Substitutions in a minibinder against a Hyphomicrobiales RES domain-containing protein

Target, a RES domain-containing protein from Hyphomicrobiales: MLLWRLSGVQHAKAFDGGYGLLFDGRWNTVGRPVTYCSTSPALCVLEKLVHIEDPTLMPALMMVRYDVPDDLGVETLGLNDLPADWRRQEVWTQQRGDQWHASLATPLLRVPSAIVPLDQSPDVNILINHAHKDAARVCVVSVEPFVLDPRLF

Starting minibinder, 92 residues: QPPVDEAAVLRALEGSDDPEGARAFDALLDRSREERAEVFRRLGGSFGYSEYFDFDDVLEEARKKIGDPEERMRTLLRIARRAFRRARELRR

Structure prediction before any mutation:
């Protein structure tokens, strides 16, 4: 399957989970090598948009495309696996993601997007556990300049 | 190098207009990425650095595009305040 990541140009070529080592995310606490991807490039755009405070100070962006072998293990969290207000419970989602990361049970975790929180949606986020041996089977297919349409602002 | 006055930075992030908060925030802008990220993490978790928002990307663009240091600091503080407020709503 294909996964997508919209990244600032300075970080786009790294595929080492470096953000998770240095920073918290919704599904990780600091110290966990993890990469956040989306199943659709449109979801990548939405995830970036909700964090843009000033579009005139936005970095140059790159769309990164990953090829993921279809036989890689995936743990899936559906909306029924989450507290009703999970989008406001970042401590809970971080603890749950940390449990998955530490288990080494699967290289991939599929989670709902907080932006498109719909059951069975094709638009989901996927975390890649760089501590799992099978993360090395994920390949970078392309890293291409990507310009957000100015009408989005 | 003197330690960053984190209590003053926190007041600035919370919206205080005091000159000490502004100076402490400005001093933080001159530190390394790792030091800035650690201070921001202690003050508000993931508000300044994540897969979807990286304050250093904004800082670098501001250095290129805003020549006046005072205007640059105020712009960066405004952006940091918005990110800080959003993150506090997620960590209840």
């Amino acid at each position: 399957m294909l996964l997508w990541r919209l990244s600032g140009v300075q970080h786009a070529k790294a595929f080492d989970g470096g953000y998770g080592l240095l920073f918290d995310g919704r599904w990780n606490t600091v110290g966990r090598p993890v990469t956040y991807c989306s199943t659709s490039p449109a979801l990548c755009v939405l995830e970036k948009l909700v964090h843009i405070e000033d579009p005139t100070l936005m970095p140059a962006l790159m769309m990164v495309r990953y090829d993921v072998p279809d036989d890689l293990g995936v743990e899936t969290l559906g909306l029924n696996d989450l507290p009703a207000d999970w989008r406001r419970q970042e401590v809970w989602t971080q603890q749950r993601g940390d449990q998955w990361h530490a288990s080494l049970a699967t290289p991939l975790l599929r989670v709902p997007s907080a932006i498109v929180p719909l059951d069975q949606s094709p638009d989901v986020n996927i975390l890649i556990n760089h501590a799992h041996k099978d993360a090395a089977r994920v390949c970078v297919v392309s890293v291409e300049p990507f310009v957000l349409d100015p009408r989005l602002f | 190098q003197p330690p960053v006055d984190e209590a003053a930075v926190l007041r600035a992030l919370e919206g205080s207009d005091d000159p000490e908060g502004a100076r402490a925030f400005d001093a933080l802008l001159d530190r390394s990425r790792e030091e800035r990220a650690e201070v921001f993490r202690r003050l508000g978790g993931s508000f300044g650095y994540s897969e979807y928002f990286d304050f250093d990307d904004v800082l670098e663009e501001a250095r290129k595009k805003i020549g006046d240091p005072e205007e640059r600091m105020r712009t960066l503080l405004r952006i940091a305040r918005r990110a800080f407020r959003r993150a506090r709503e997620l960590r209840r």

The site on the target included the rings of Y19, F23, Y36 and H51, a nonpolar patch at L57 and P59, and the charged residues R5, E53, D54 and E90. The binder met it with helices 3, 4 and 5 and a central loop between helices 3 and 4. All structures and outcomes here were predicted by computer, and none came from an experiment. Each mutant was built on, and compared with, the working design, meaning the best one so far.

The first mutant changed D to I at position 57 in helix 4 and A to R at position 83 in helix 5. D57 had rested on target P59, while A83 had only grazed target E53. The modelled interface deteriorated. I57 added contact with target Q10 and R83 formed a salt bridge with target E53, although binder R33 left target F23. These contacts did not readily explain the decline.

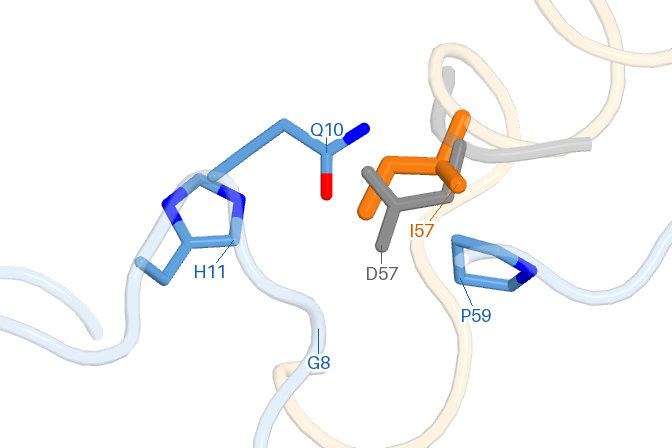
D to I at binder position 57, with the old side chain gray, the new one orange, and target G8, Q10, H11 and P59 blue. Throughout, dashed lines are the polar contacts of just the one model drawn; the description keeps to bonds found in a majority of the models.

Next came R to G at position 33 in helix 3 and A to I at position 62 in helix 4, where the old residues had touched target F23 and L57, respectively. Predicted affinity was far lower. G33 made no lasting contact, I62 stayed on target L57, and binder D54 lost its hydrogen bond to target Y19. Flexible glycine may have loosened its helix, or the bulkier isoleucine may have shifted the binder.

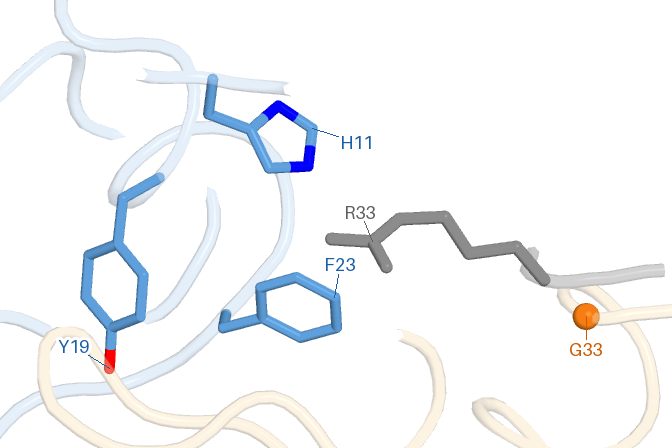
R to G at binder position 33, with target H11, Y19 and F23.

In the central loop, S to I at position 50 accompanied F to T at position 53. S50 had brushed target Y19 and D24, and F53 had lain against target H51. The pair was predicted to be harmful. I50 scarcely reached target H51, T53 met target P59 instead, and binder E51 lost its salt bridge to target R5. Threonine was perhaps too small and polar to replace the ring, though either substitution could have disturbed the loop.

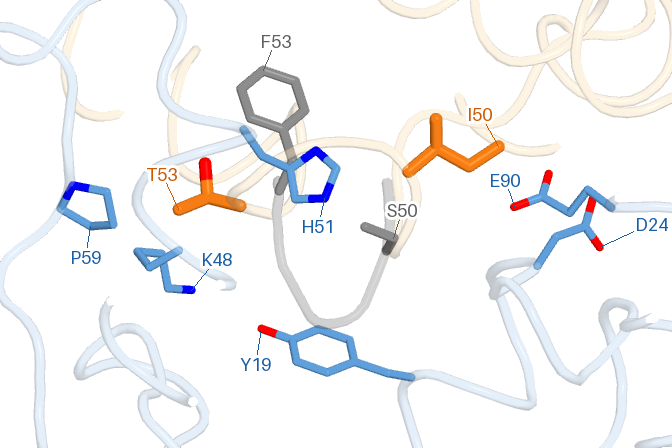
S to I at binder position 50 and F to T at position 53, with target Y19, D24, H51 and P59.

Another mutant combined D to L at loop position 54 with I to K at position 79 in helix 5. Binder D54 had hydrogen-bonded to target H11 and Y19, and I79 had leaned on target E53 and D54. The modelled interface deteriorated sharply. L54 lay against target H51 and P59, and K79 formed a salt bridge with target E53. Leucine's side chain cannot make hydrogen bonds, which may have unseated the loop, since its contacts with target F23 and R5 also disappeared.

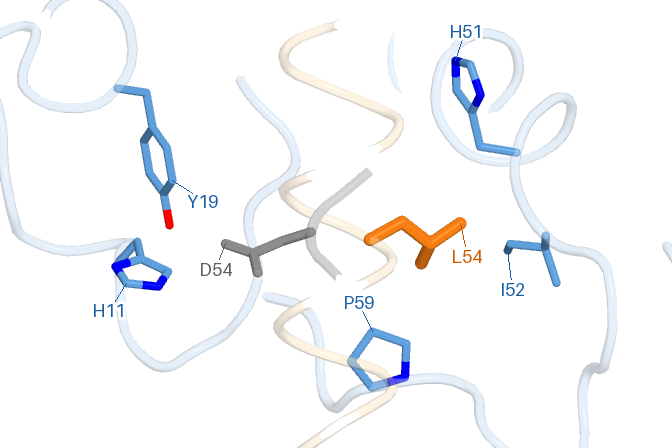
D to L at binder position 54, with target H11, Y19, H51 and P59.

Y to I at loop position 52 was paired with D to L at position 57. Y52 had nestled among target Y36, E47 and H51, and D57 had touched target P59. Predicted affinity was lower. I52 kept target E47 and gained a backbone hydrogen bond to target K48, while L57 spread across target Q10, H11 and P59. Losing the ring's contacts with target Y36 and H51, or the charge at position 57, may have outweighed those gains.

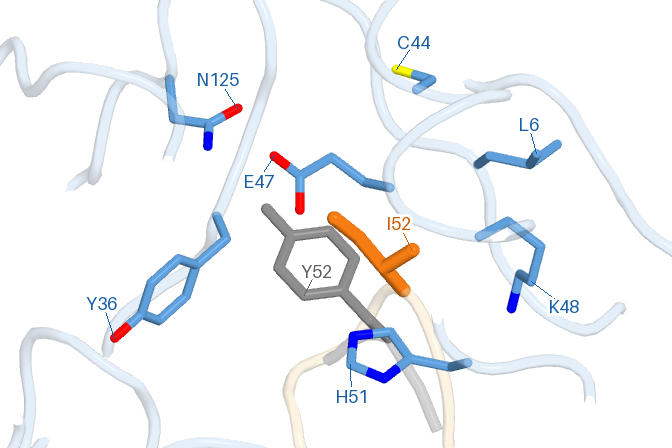
Y to I at binder position 52, with target Y36, E47, K48 and H51.

K to E at position 65 replaced a helix 4 lysine that had hydrogen-bonded to the backbone of target T56. This substitution was predicted to be harmful. E65 merely skimmed target L57, and binder L90 lost its backbone hydrogen bond with target E90. A likely cause was that glutamate, unlike lysine, cannot donate a side-chain hydrogen bond to a backbone carbonyl.

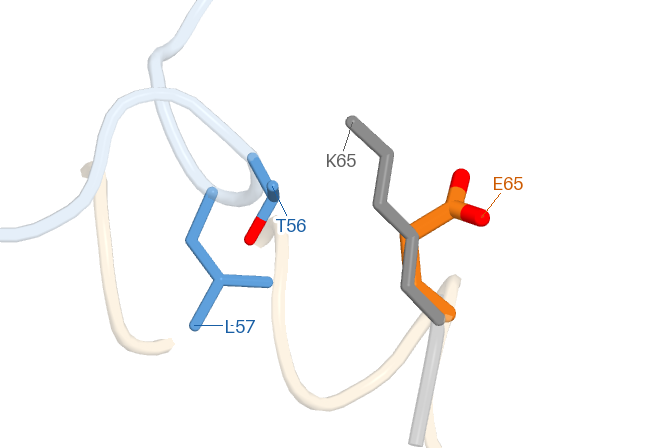
K to E at binder position 65, with target T56 and L57.

F to L at position 53 removed a ring that had rested on target H51. Predicted affinity was essentially unchanged. L53 held that contact and added target I52. Together with the threonine mutant, this suggested that nonpolar bulk mattered more here than aromaticity.

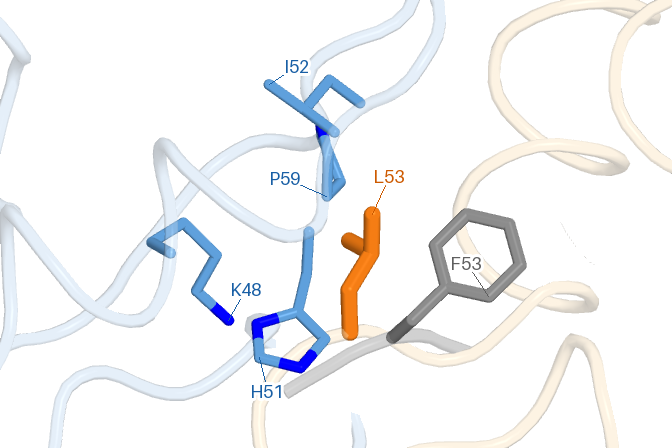
F to L at binder position 53, with target H51 and I52.

E to L at loop position 51 came with L to K at position 90 in helix 5. E51 had formed a salt bridge with target R5 and touched target Y36, while L90 had met target E90 through packing and a backbone hydrogen bond. The modelled interface deteriorated. L51 touched target Y19 and Y36 but could not form the salt bridge. K90 kept the backbone bond but brought positive charge near target R26. Either electrostatic change could have been responsible.

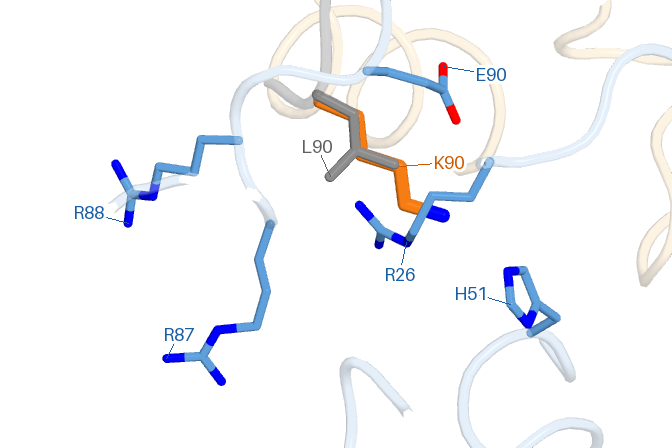
L to K at binder position 90, with target R26, R87, R88 and E90.

In helix 3, A to V at position 37 enlarged a side chain that had sat against target F23. The change was predicted to be harmless, though no improvement. V37 stayed on that ring, and binder Y52 gained a backbone hydrogen bond to target K48. Binder R33 and R41 lost target F23 and V30, respectively, suggesting that those contacts were dispensable.

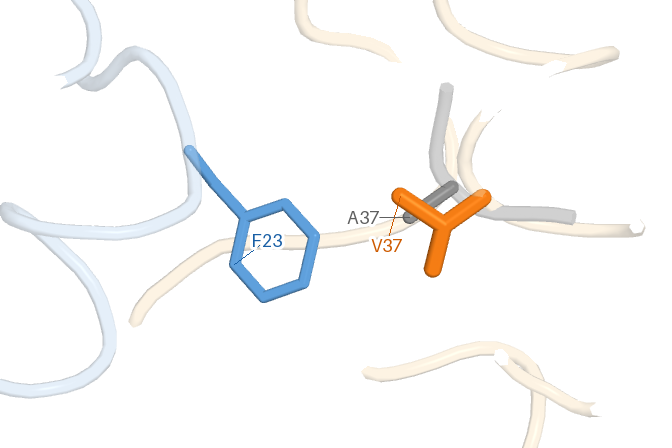
A to V at binder position 37, with target F23.

K to W at position 65 was tried with R to Y at position 86 in helix 5. The old residues had hydrogen-bonded to the target backbone at T56 and V50, respectively, and R86 had also paired with target E53. Predicted affinity was much lower. Neither aromatic residue found a stable partner, so the mutant probably suffered from giving up polar contacts with nothing in return.

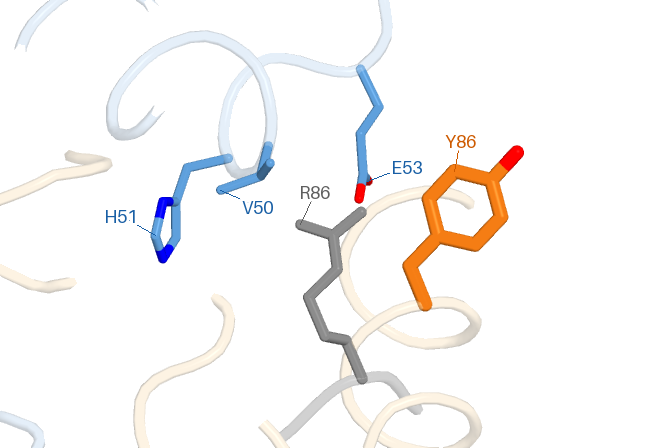
R to Y at binder position 86, with target V50, H51 and E53.

The next mutant carried K to E at position 64 in helix 4 and L to N at position 90. K64 had made no persistent contact, and L90 had engaged target E90. The modelled interface improved, and this became the working design. E64 also stayed clear of the target, but N90 made backbone hydrogen bonds with target Q89 and E90, and binder R92 added one with target R88. Closer backbone pairing may have helped, although a contribution from E64 could not be excluded.

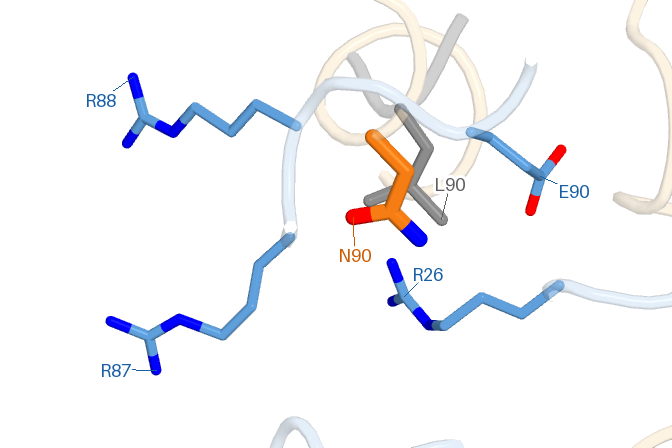
L to N at binder position 90, with target R26, R87, R88 and E90.

R to Y at position 82 altered a helix 5 residue that had lain alongside target E53. Predicted affinity was higher, and the substitution was carried forward. Y82 touched target H51 and E53 and hydrogen-bonded to the backbone of target V50. Tyrosine offers both a broad ring and a hydroxyl, which probably outweighed nearby losses such as the contact of binder I79 with target E53.

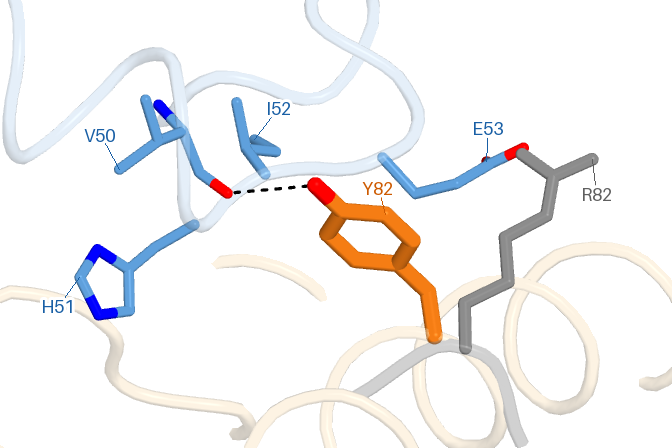
R to Y at binder position 82, with target V50, H51, I52 and E53.

At the binder's C terminus, R to Q at position 92 changed a residue whose backbone had bonded to that of target R88. The modelled interface was about as good as before, and the working design kept arginine. Q92 retained the backbone bond and added another hydrogen bond to target R88, perhaps worth little at a chain end where water competes.

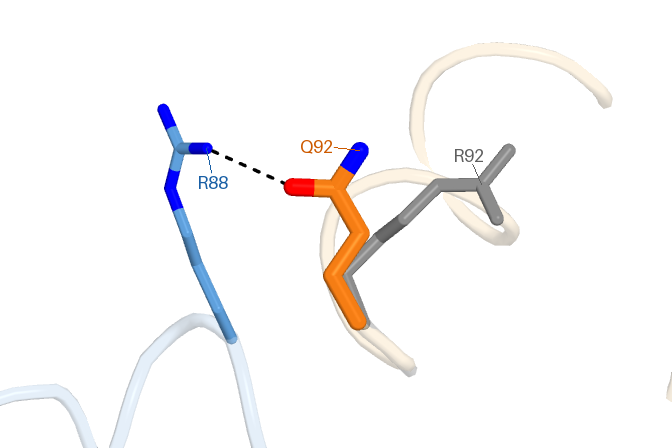
R to Q at binder position 92, with target R88.

Y to R at position 49 replaced a central-loop ring that had leaned on target F23. This was predicted to be very harmful. R49 still reached target F23, but binder E51, Y52 and D54 lost interactions with target R5, Y36 and Y19, respectively. The aromatic pairing may have positioned the whole loop.

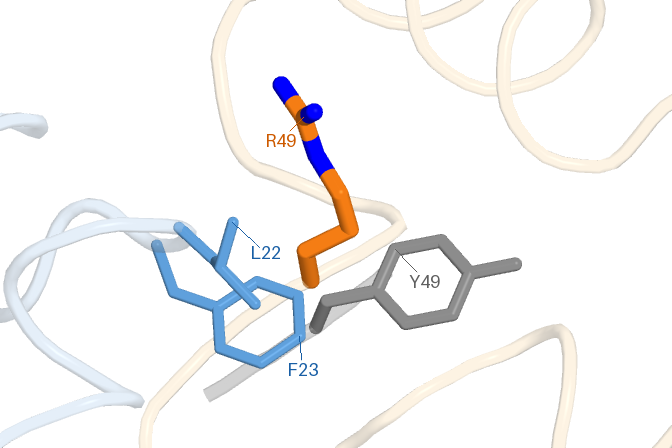
Y to R at binder position 49, with target L22 and F23.

Y to D at position 52 exchanged the ring lying among target Y36, E47 and H51 for a short acid. Predicted affinity was lower. D52 gained a backbone hydrogen bond to target K48, but lost target Y36 and put negative charge beside target E47. Binder N90 also lost its backbone bonds to the target. As with isoleucine, the missing ring probably mattered, here compounded by repulsion.

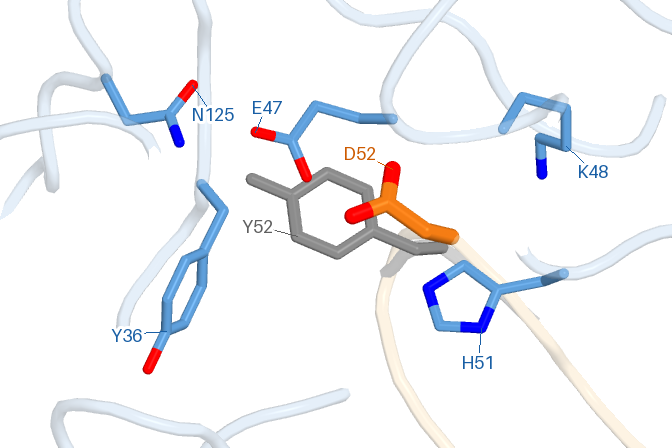
Y to D at binder position 52, with target Y36, E47, K48 and H51.

D to E at position 57 was combined with A to E at position 83. D57 had touched target P59, while A83 had no lasting partner. The pair was predicted to be helpful and joined the working design. E57 stayed on target P59, and E83 packed against target H51 and hydrogen-bonded to it. That bond was a plausible source of the gain, though neither substitution was tested alone.

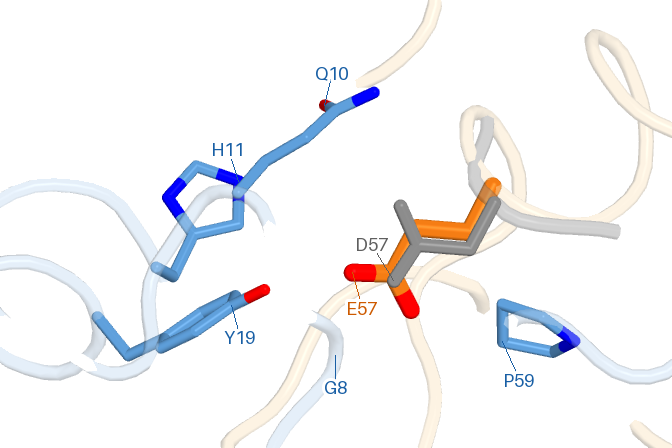
D to E at binder position 57, with target Q10, H11, Y19 and P59.

This was the best design overall, with far higher predicted affinity than the start and a confidently modelled interface. It carried the new residues E57, E64, Y82, E83 and N90.

Final sequence: QPPVDEAAVLRALEGSDDPEGARAFDALLDRSREERAEVFRRLGGSFGYSEYFDFDEVLEEAREKIGDPEERMRTLLRIARYEFRRARENRR

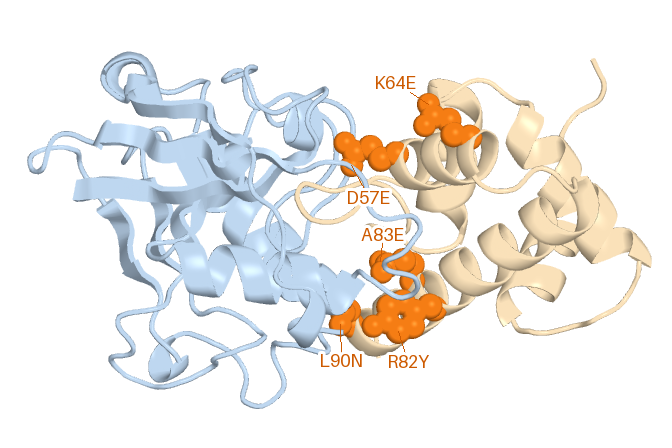
The whole final complex, with the target pale blue, the binder pale orange and side chains that differ from the start as orange spheres.

In the binder's central loop, the predictions favored tyrosines at 49 and 52 against target F23 and Y36, an acid at 51 for target R5, phenylalanine or leucine at 53 against target H51, and aspartate at 54 for target Y19. In the helices they favored lysine at 65 and tyrosine at 82, both hydrogen-bonding to the target backbone, along with glutamates at 57 and 83 and asparagine at 90. Support for positions 51, 54, 57, 83 and 90 came only from paired substitutions. The predictions disfavored removing the loop tyrosines, trading polar anchors for nonpolar bulk, and placing like charges beside target E47 or R26.